Researcher: The target is ribulose-phosphate 3-epimerase from Candidatus Harrisonbacteria: MIVIPAINARSYEEAKKSLEIIASLREENLWTHIDVSNGTFNAVKSWGTPDEIKTLLENKAINVEIHLMVDYPETHIAEWIALSFVKRMIIHIETLSFNTFESIKDECDTRNIDCMLAITSITPPKALEPYINQCAYFQTLAVAPGESGQVFNKKVLETIAFLREKRSDATIEVDGGINRENAKWSKERGANIIVSASYILKAQNPVNAYRELKII

The starting nanobody, numbered sequentially, is: QVQLVESGGGSVQAGGSLRLSCVASGDIFRIRAMGWFRQAPGKEREGVAALNVRSGITYYADSVKGRFTVSLDNAKNTVYLQMNSLKPEDTALYYCAAFRYIDALSDNPESVNYWGQGTQVTVSA

Predicted complex (target, then binder):
């Protein structure tokens, strides 16, 4: 499994501590996942404006995916894709209208940034059908958006299987409540990438926890 | 403040159809999703159907899937519930519901931000 450690922080100091642990993994092609909420998609407002994230990560050898949990994402993405370390934008199908996906994808493609479509655990997988032929990158969010440490919702396993059946070459990411058991279930259904915060960052030995997920 | 006013309830024989309407007014720009819940006597309020206002994504309870259709007329700020092939089990007080947040779109009544007053649907055998 490809494993991406996540920063879901409430302050610069918390984000900095998380980044120090992630750097200790010593991956040559290191990635991190950053949750962004502004109180419009859900009631949660994350720490980390584009400028604050730039300050945290500038001059670091790290690739970043931004999980943009905001309403009207087309009005927000320009600031994020302007950051040189941002390599993937993750936007929710629940926030899109007709044509806004195409506009966002065109902006990402111009900069060689992956455009990944996320779906929550409560949204029926059928809602992905308009995007199957237009996108190769999908995320299934297994917990309520914006908060870490929540329990993995098994309904996402059906969505993973749906995506793999409908598009055999899809890159499928799973985010939320990851442990060894549900990572195995996700792989069995066709997931490629798992995102993990607390399983890695709060482990007694973060390096061992990270490597245990990678070998799945 | 958001106000929701339902209409279209009534009595019908099993196999019949009804169409419910709910007009939203007030601070409607705060609404991200609209839908319908129902409550039968002695039972808890349950989600029936919902629609995301921007994306058009719909949600249906398993018990009504294929029989009920939720739709929206943006020009009139009105959500509809077309109920076909009605069964006595569909007898309930039907409530219009509105959600401020997309992640709260679910069958959980605690996620609802605004309620209508309800309209009665009675389906006789």

Modeller: All structures and binding effects here are predictions, not measurements, and may be mistaken.

Researcher: The first mutant has R54H and I102R. In CDR2, R54 touches target Y72, forms a salt bridge with E74 and hydrogen-bonds to the T95 backbone. In CDR3, I102 lies against target F41, E94 and T95, with a backbone hydrogen bond to F41. What happens?

Modeller: Predicted binding is greatly reduced, and no reliable binding arrangement emerges. Histidine probably lacks arginine's reach and charge, while arginine may crowd the space around 102. Either could be responsible.

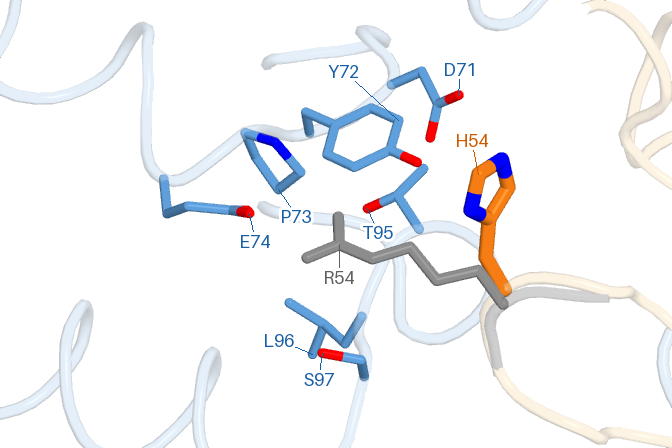
R54H overlaid on the earlier pose near target Y72, E74 and T95, with the old side chain gray, the new one orange and target residues blue. Here and below, any dashes link polar atoms that lie close in one sampled model; the text follows the consensus of the predictions, so the two can differ.

Researcher: What about S55R with I102L? S55 in CDR2 rests against target E94.

Modeller: Predicted binding is sharply reduced. R55 hydrogen-bonds to the backbone of target T95 and L96, but L102 loses T95, and binder I57 loses target I93. The long arginine or leucine's different branching may shift the fit.

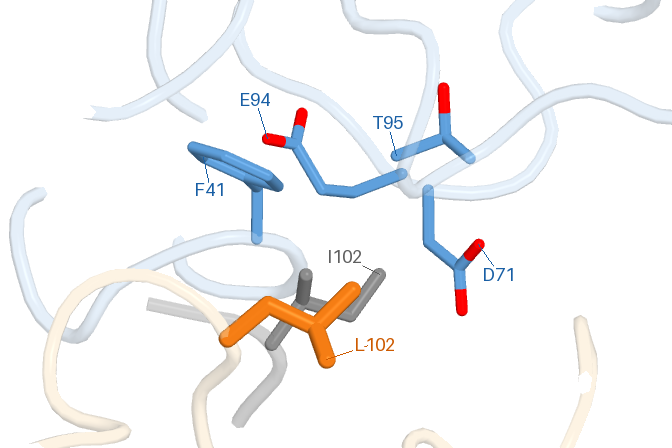
I102L beside target F41, D71, E94 and T95.

Researcher: And S55M with Y101H? Y101 in CDR3 lies along target loop residues F41, N42 and A43.

Modeller: This mutant's predicted binding is also much reduced, with no trustworthy placement on the target. Both mutants so far that enlarge position 55 fare badly, suggesting limited room, though each has a second substitution.

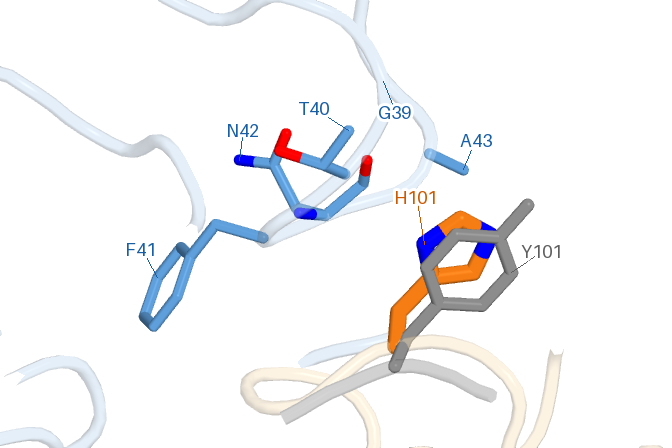
Y101H beside the target loop from G39 to A43.

Researcher: Next come D103F and S106P in CDR3. D103 touches target N42 and makes a backbone hydrogen bond with F41, while S106 only grazes I122.

Modeller: Predicted binding is improved, making this the working design. F103 keeps the backbone bond and spreads across target F41, T120, I122, A144 and P145. Binder I102 gains a backbone bond to target T40, and P106 stays marginal. The largely nonpolar patch plausibly suits a ring better than a charge, though proline could also help by stiffening the loop.

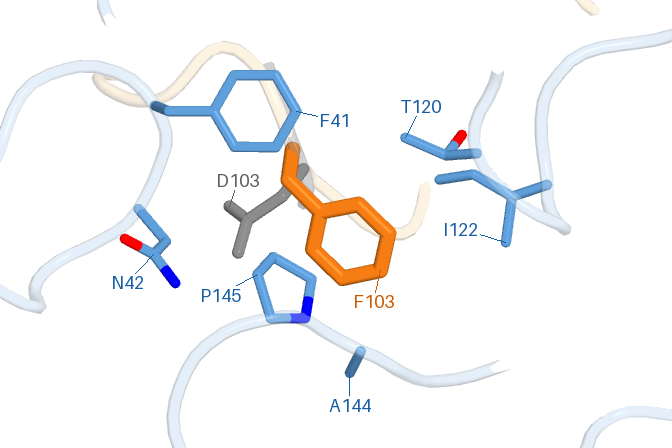
D103F among target F41, T120, I122, A144 and P145.

Researcher: On that background, how do V53I and L105D fare? V53 in CDR2 has no lasting target contact, and L105 in CDR3 leans on target I122.

Modeller: They give improved predicted binding, and both join the working design. I53 still has no stable contact, and D105 only brushes target I122. The contacts don't explain the gain.

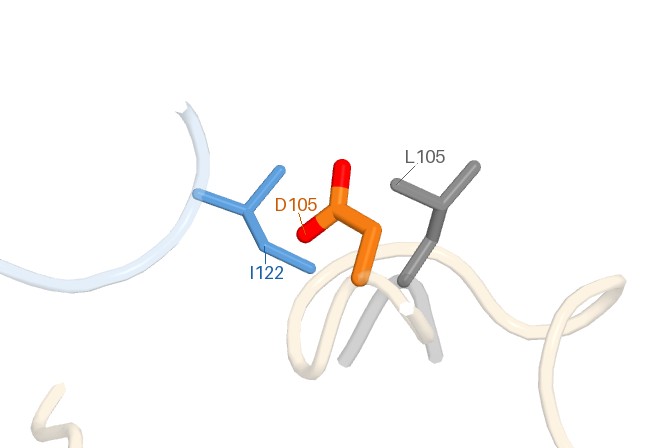
L105D next to target I122.

Researcher: Suppose F103V and D105W replace the ring on that nonpolar patch and the aspartate at the edge of target I122.

Modeller: Predicted binding is reduced. W105 meets target I122, but V103 touches only F41, N42 and P145. The backbone bonds from binder 103 to target F41 and from 102 to T40 disappear. Valine's branching near the backbone, or tryptophan's bulk, may distort the loop.

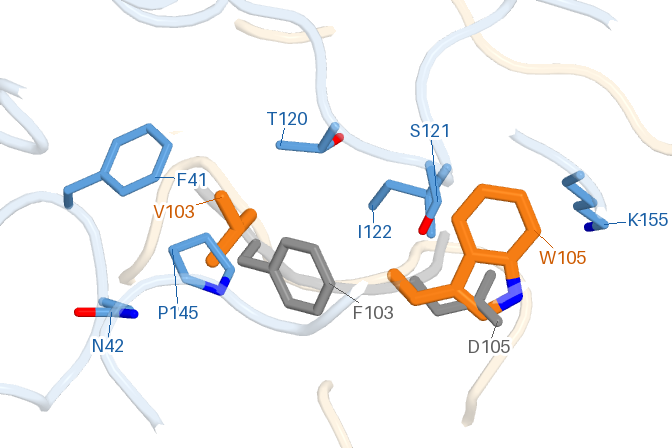
F103V and D105W near target F41, N42, I122 and P145.

Researcher: What of R54V with Y101S? R54 now also hydrogen-bonds to target T100, and Y101 still covers F41 to A43.

Modeller: The result is heavily reduced predicted binding. V54 merely skims target T95, L96 and S97, giving up the salt bridge and hydrogen bonds. S101 bonds to the target F41 backbone, but binder 102 and 103 lose their backbone bonds. Losing arginine's polar network is a likely contributor.

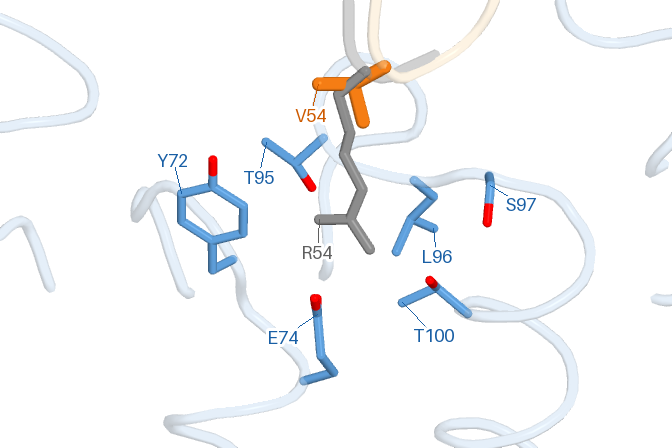
R54V near target Y72, E74, T95 and T100.

Researcher: Now take S55H with I102R. S55 touches target E94, and I102 sits among F41, D71 and E94, with its backbone bonded to T40.

Modeller: Predicted binding is reduced by a wide margin, and the complex cannot be placed with confidence. Nearby target acids might seem to invite arginine, but burying a long, charged side chain is probably costly. The larger residue at 55 is equally suspect.

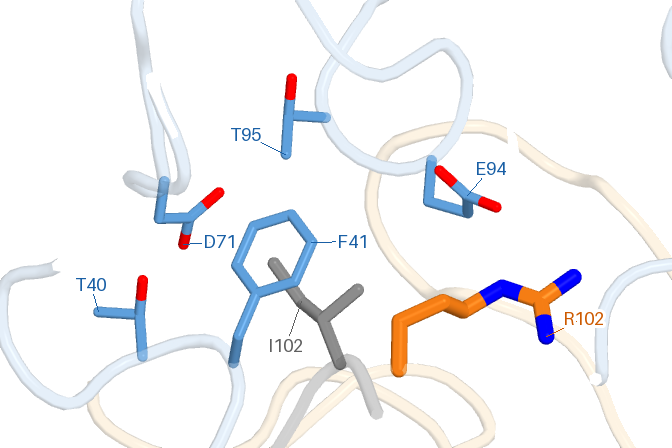
I102R overlaid on the earlier pose, among target T40, F41, D71 and E94.

Researcher: How about I102V in that same spot, together with N52L? N52 in CDR2 hydrogen-bonds to the target E94 backbone.

Modeller: With this pair, predicted binding is improved, so the working design takes both. L52 trades the hydrogen bond for close contact with target E94. V102 makes backbone bonds to both T40 and F41 and touches T95. Binder Y59 now meets target T123 and P124, hydrogen-bonding to T123. The smaller valine may let the nanobody settle closer, but its share can't be separated from leucine's.

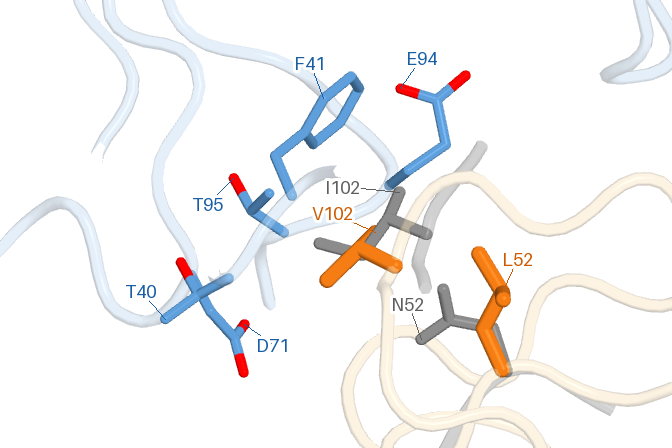
I102V and N52L with target T40, F41, D71, E94 and T95.

Researcher: Then R54F and I57T? R54 holds its polar network around target E74, and I57 in CDR2 contacts target I93, E94, T123 and A127.

Modeller: Predicted binding is severely reduced, leaving no dependable model of the complex. Phenylalanine cannot make arginine's polar bonds, and threonine offers less nonpolar surface than isoleucine. Both losses may matter.

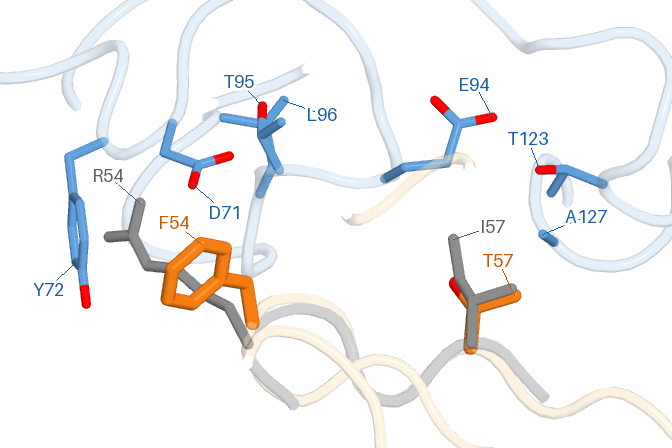
R54F and I57T near target Y72, E94, T95, T123 and A127.

Researcher: Consider R32K with Y101V. R32 in CDR1 touches target T40 and forms a salt bridge with D71, while Y101 now spans G39 to A43.

Modeller: Predicted binding is essentially unchanged, so the working design stays. K32 preserves the salt bridge, and V101 still touches target T40, F41 and N42. Lysine's charge apparently serves, and the tyrosine ring seems dispensable.

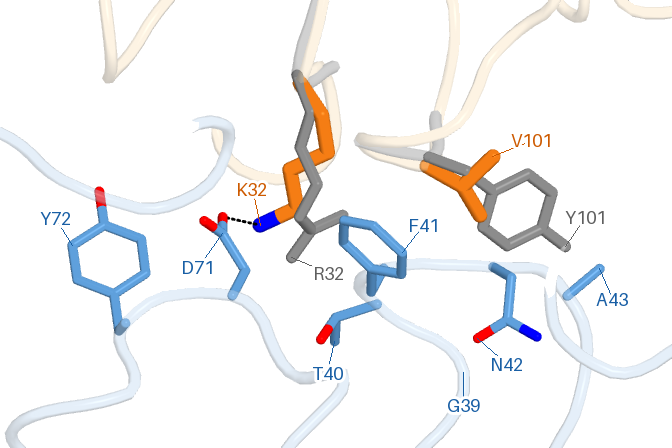
Y101V and R32K near target T40, F41, N42 and D71.

Researcher: What do L52F and F103Y do? L52 rests on target E94, and F103 covers the patch from F41 to P145.

Modeller: They leave predicted binding reduced. Y103 keeps phenylalanine's contacts, but F52 has no persistent partner, and binder Y59 loses target T123. That points tentatively to excess bulk at 52, although the added hydroxyl at 103 could also carry a cost.

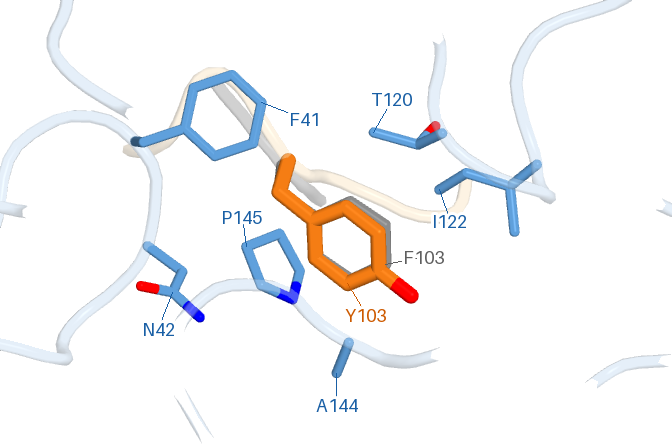
F103Y among target F41, T120, I122, A144 and P145.

Researcher: And if R32K, at the bridge to target D71, is paired with F103N on that patch?

Modeller: Predicted binding is about the same. The salt bridge survives, and N103 retains the backbone bond to target F41 while touching only F41 and P145. Binder D105 also reaches P145. The ring's broad contact seems less necessary than it first looked.

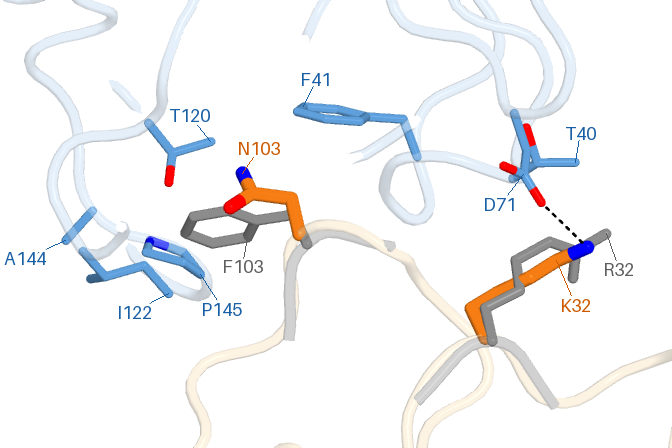
F103N and R32K near target T40, F41, D71 and P145.

Researcher: What about A33M with Y101D? A33 in CDR1 has no regular target contact, whereas Y101 lines the target's G39 to A43 loop.

Modeller: Again, predicted binding is roughly unchanged. Neither new residue holds a contact, and binder V102 loses its backbone bonds, while F103 gains target H92 and T95. The loop may find a compensating fit.

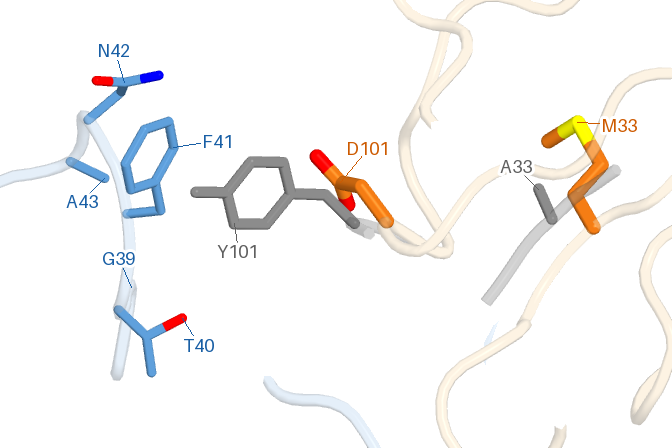
Y101D and A33M, shown with target G39 to A43.

Researcher: How does V102I with F103G compare? Both old residues bond to the target F41 backbone; V102 also touches D71, E94 and T95, and F103 covers the nonpolar patch.

Modeller: Predicted binding is effectively unchanged. I102 reproduces valine's contacts, and G103 keeps the backbone bond without any side chain. This suggests that backbone pairing matters more at 103 than the ring does.

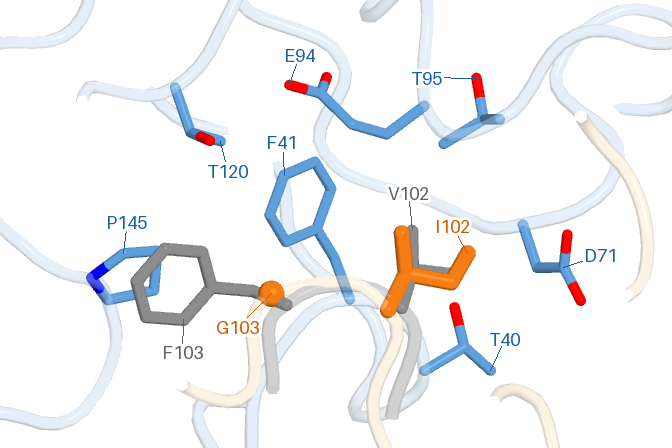
V102I and F103G near target T40, F41, E94 and P145.

Researcher: Which design is best overall?

Modeller: The working design with N52L, V53I, I102V, D103F, L105D and S106P. Its predicted binding is greatly improved over the start, and its interface is modelled with confidence: QVQLVESGGGSVQAGGSLRLSCVASGDIFRIRAMGWFRQAPGKEREGVAALLIRSGITYYADSVKGRFTVSLDNAKNTVYLQMNSLKPEDTALYYCAAFRYVFADPDNPESVNYWGQGTQVTVSA

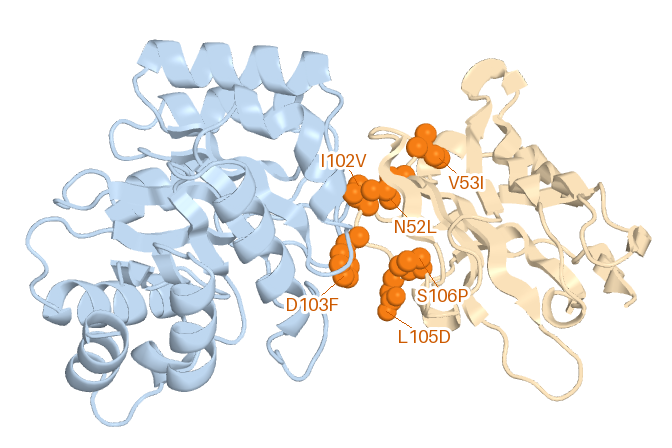
The final complex, with the target pale blue, the binder pale orange and side chains that differ from the start as orange spheres.

Researcher: What does this target want from a binder?

Modeller: The predictions favor a CDR3 backbone that pairs with target T40 and F41, with valine or isoleucine at 102. Position 103 accepts phenylalanine, asparagine or glycine when its backbone bond survives, and 101 tolerates smaller residues.

In CDR2, they favor R54 reaching target E74, a small residue at 55, leucine at 52, and I57 and Y59 against the surface around target T123. In CDR1, either arginine or lysine at 32 pairs with target D71.

They argue against replacing R54, enlarging 55 or putting arginine at 102, and more weakly against a ring at 52 or valine at 103 with tryptophan at 105. Every substitution comes in a pair, so each single-position preference remains an inference.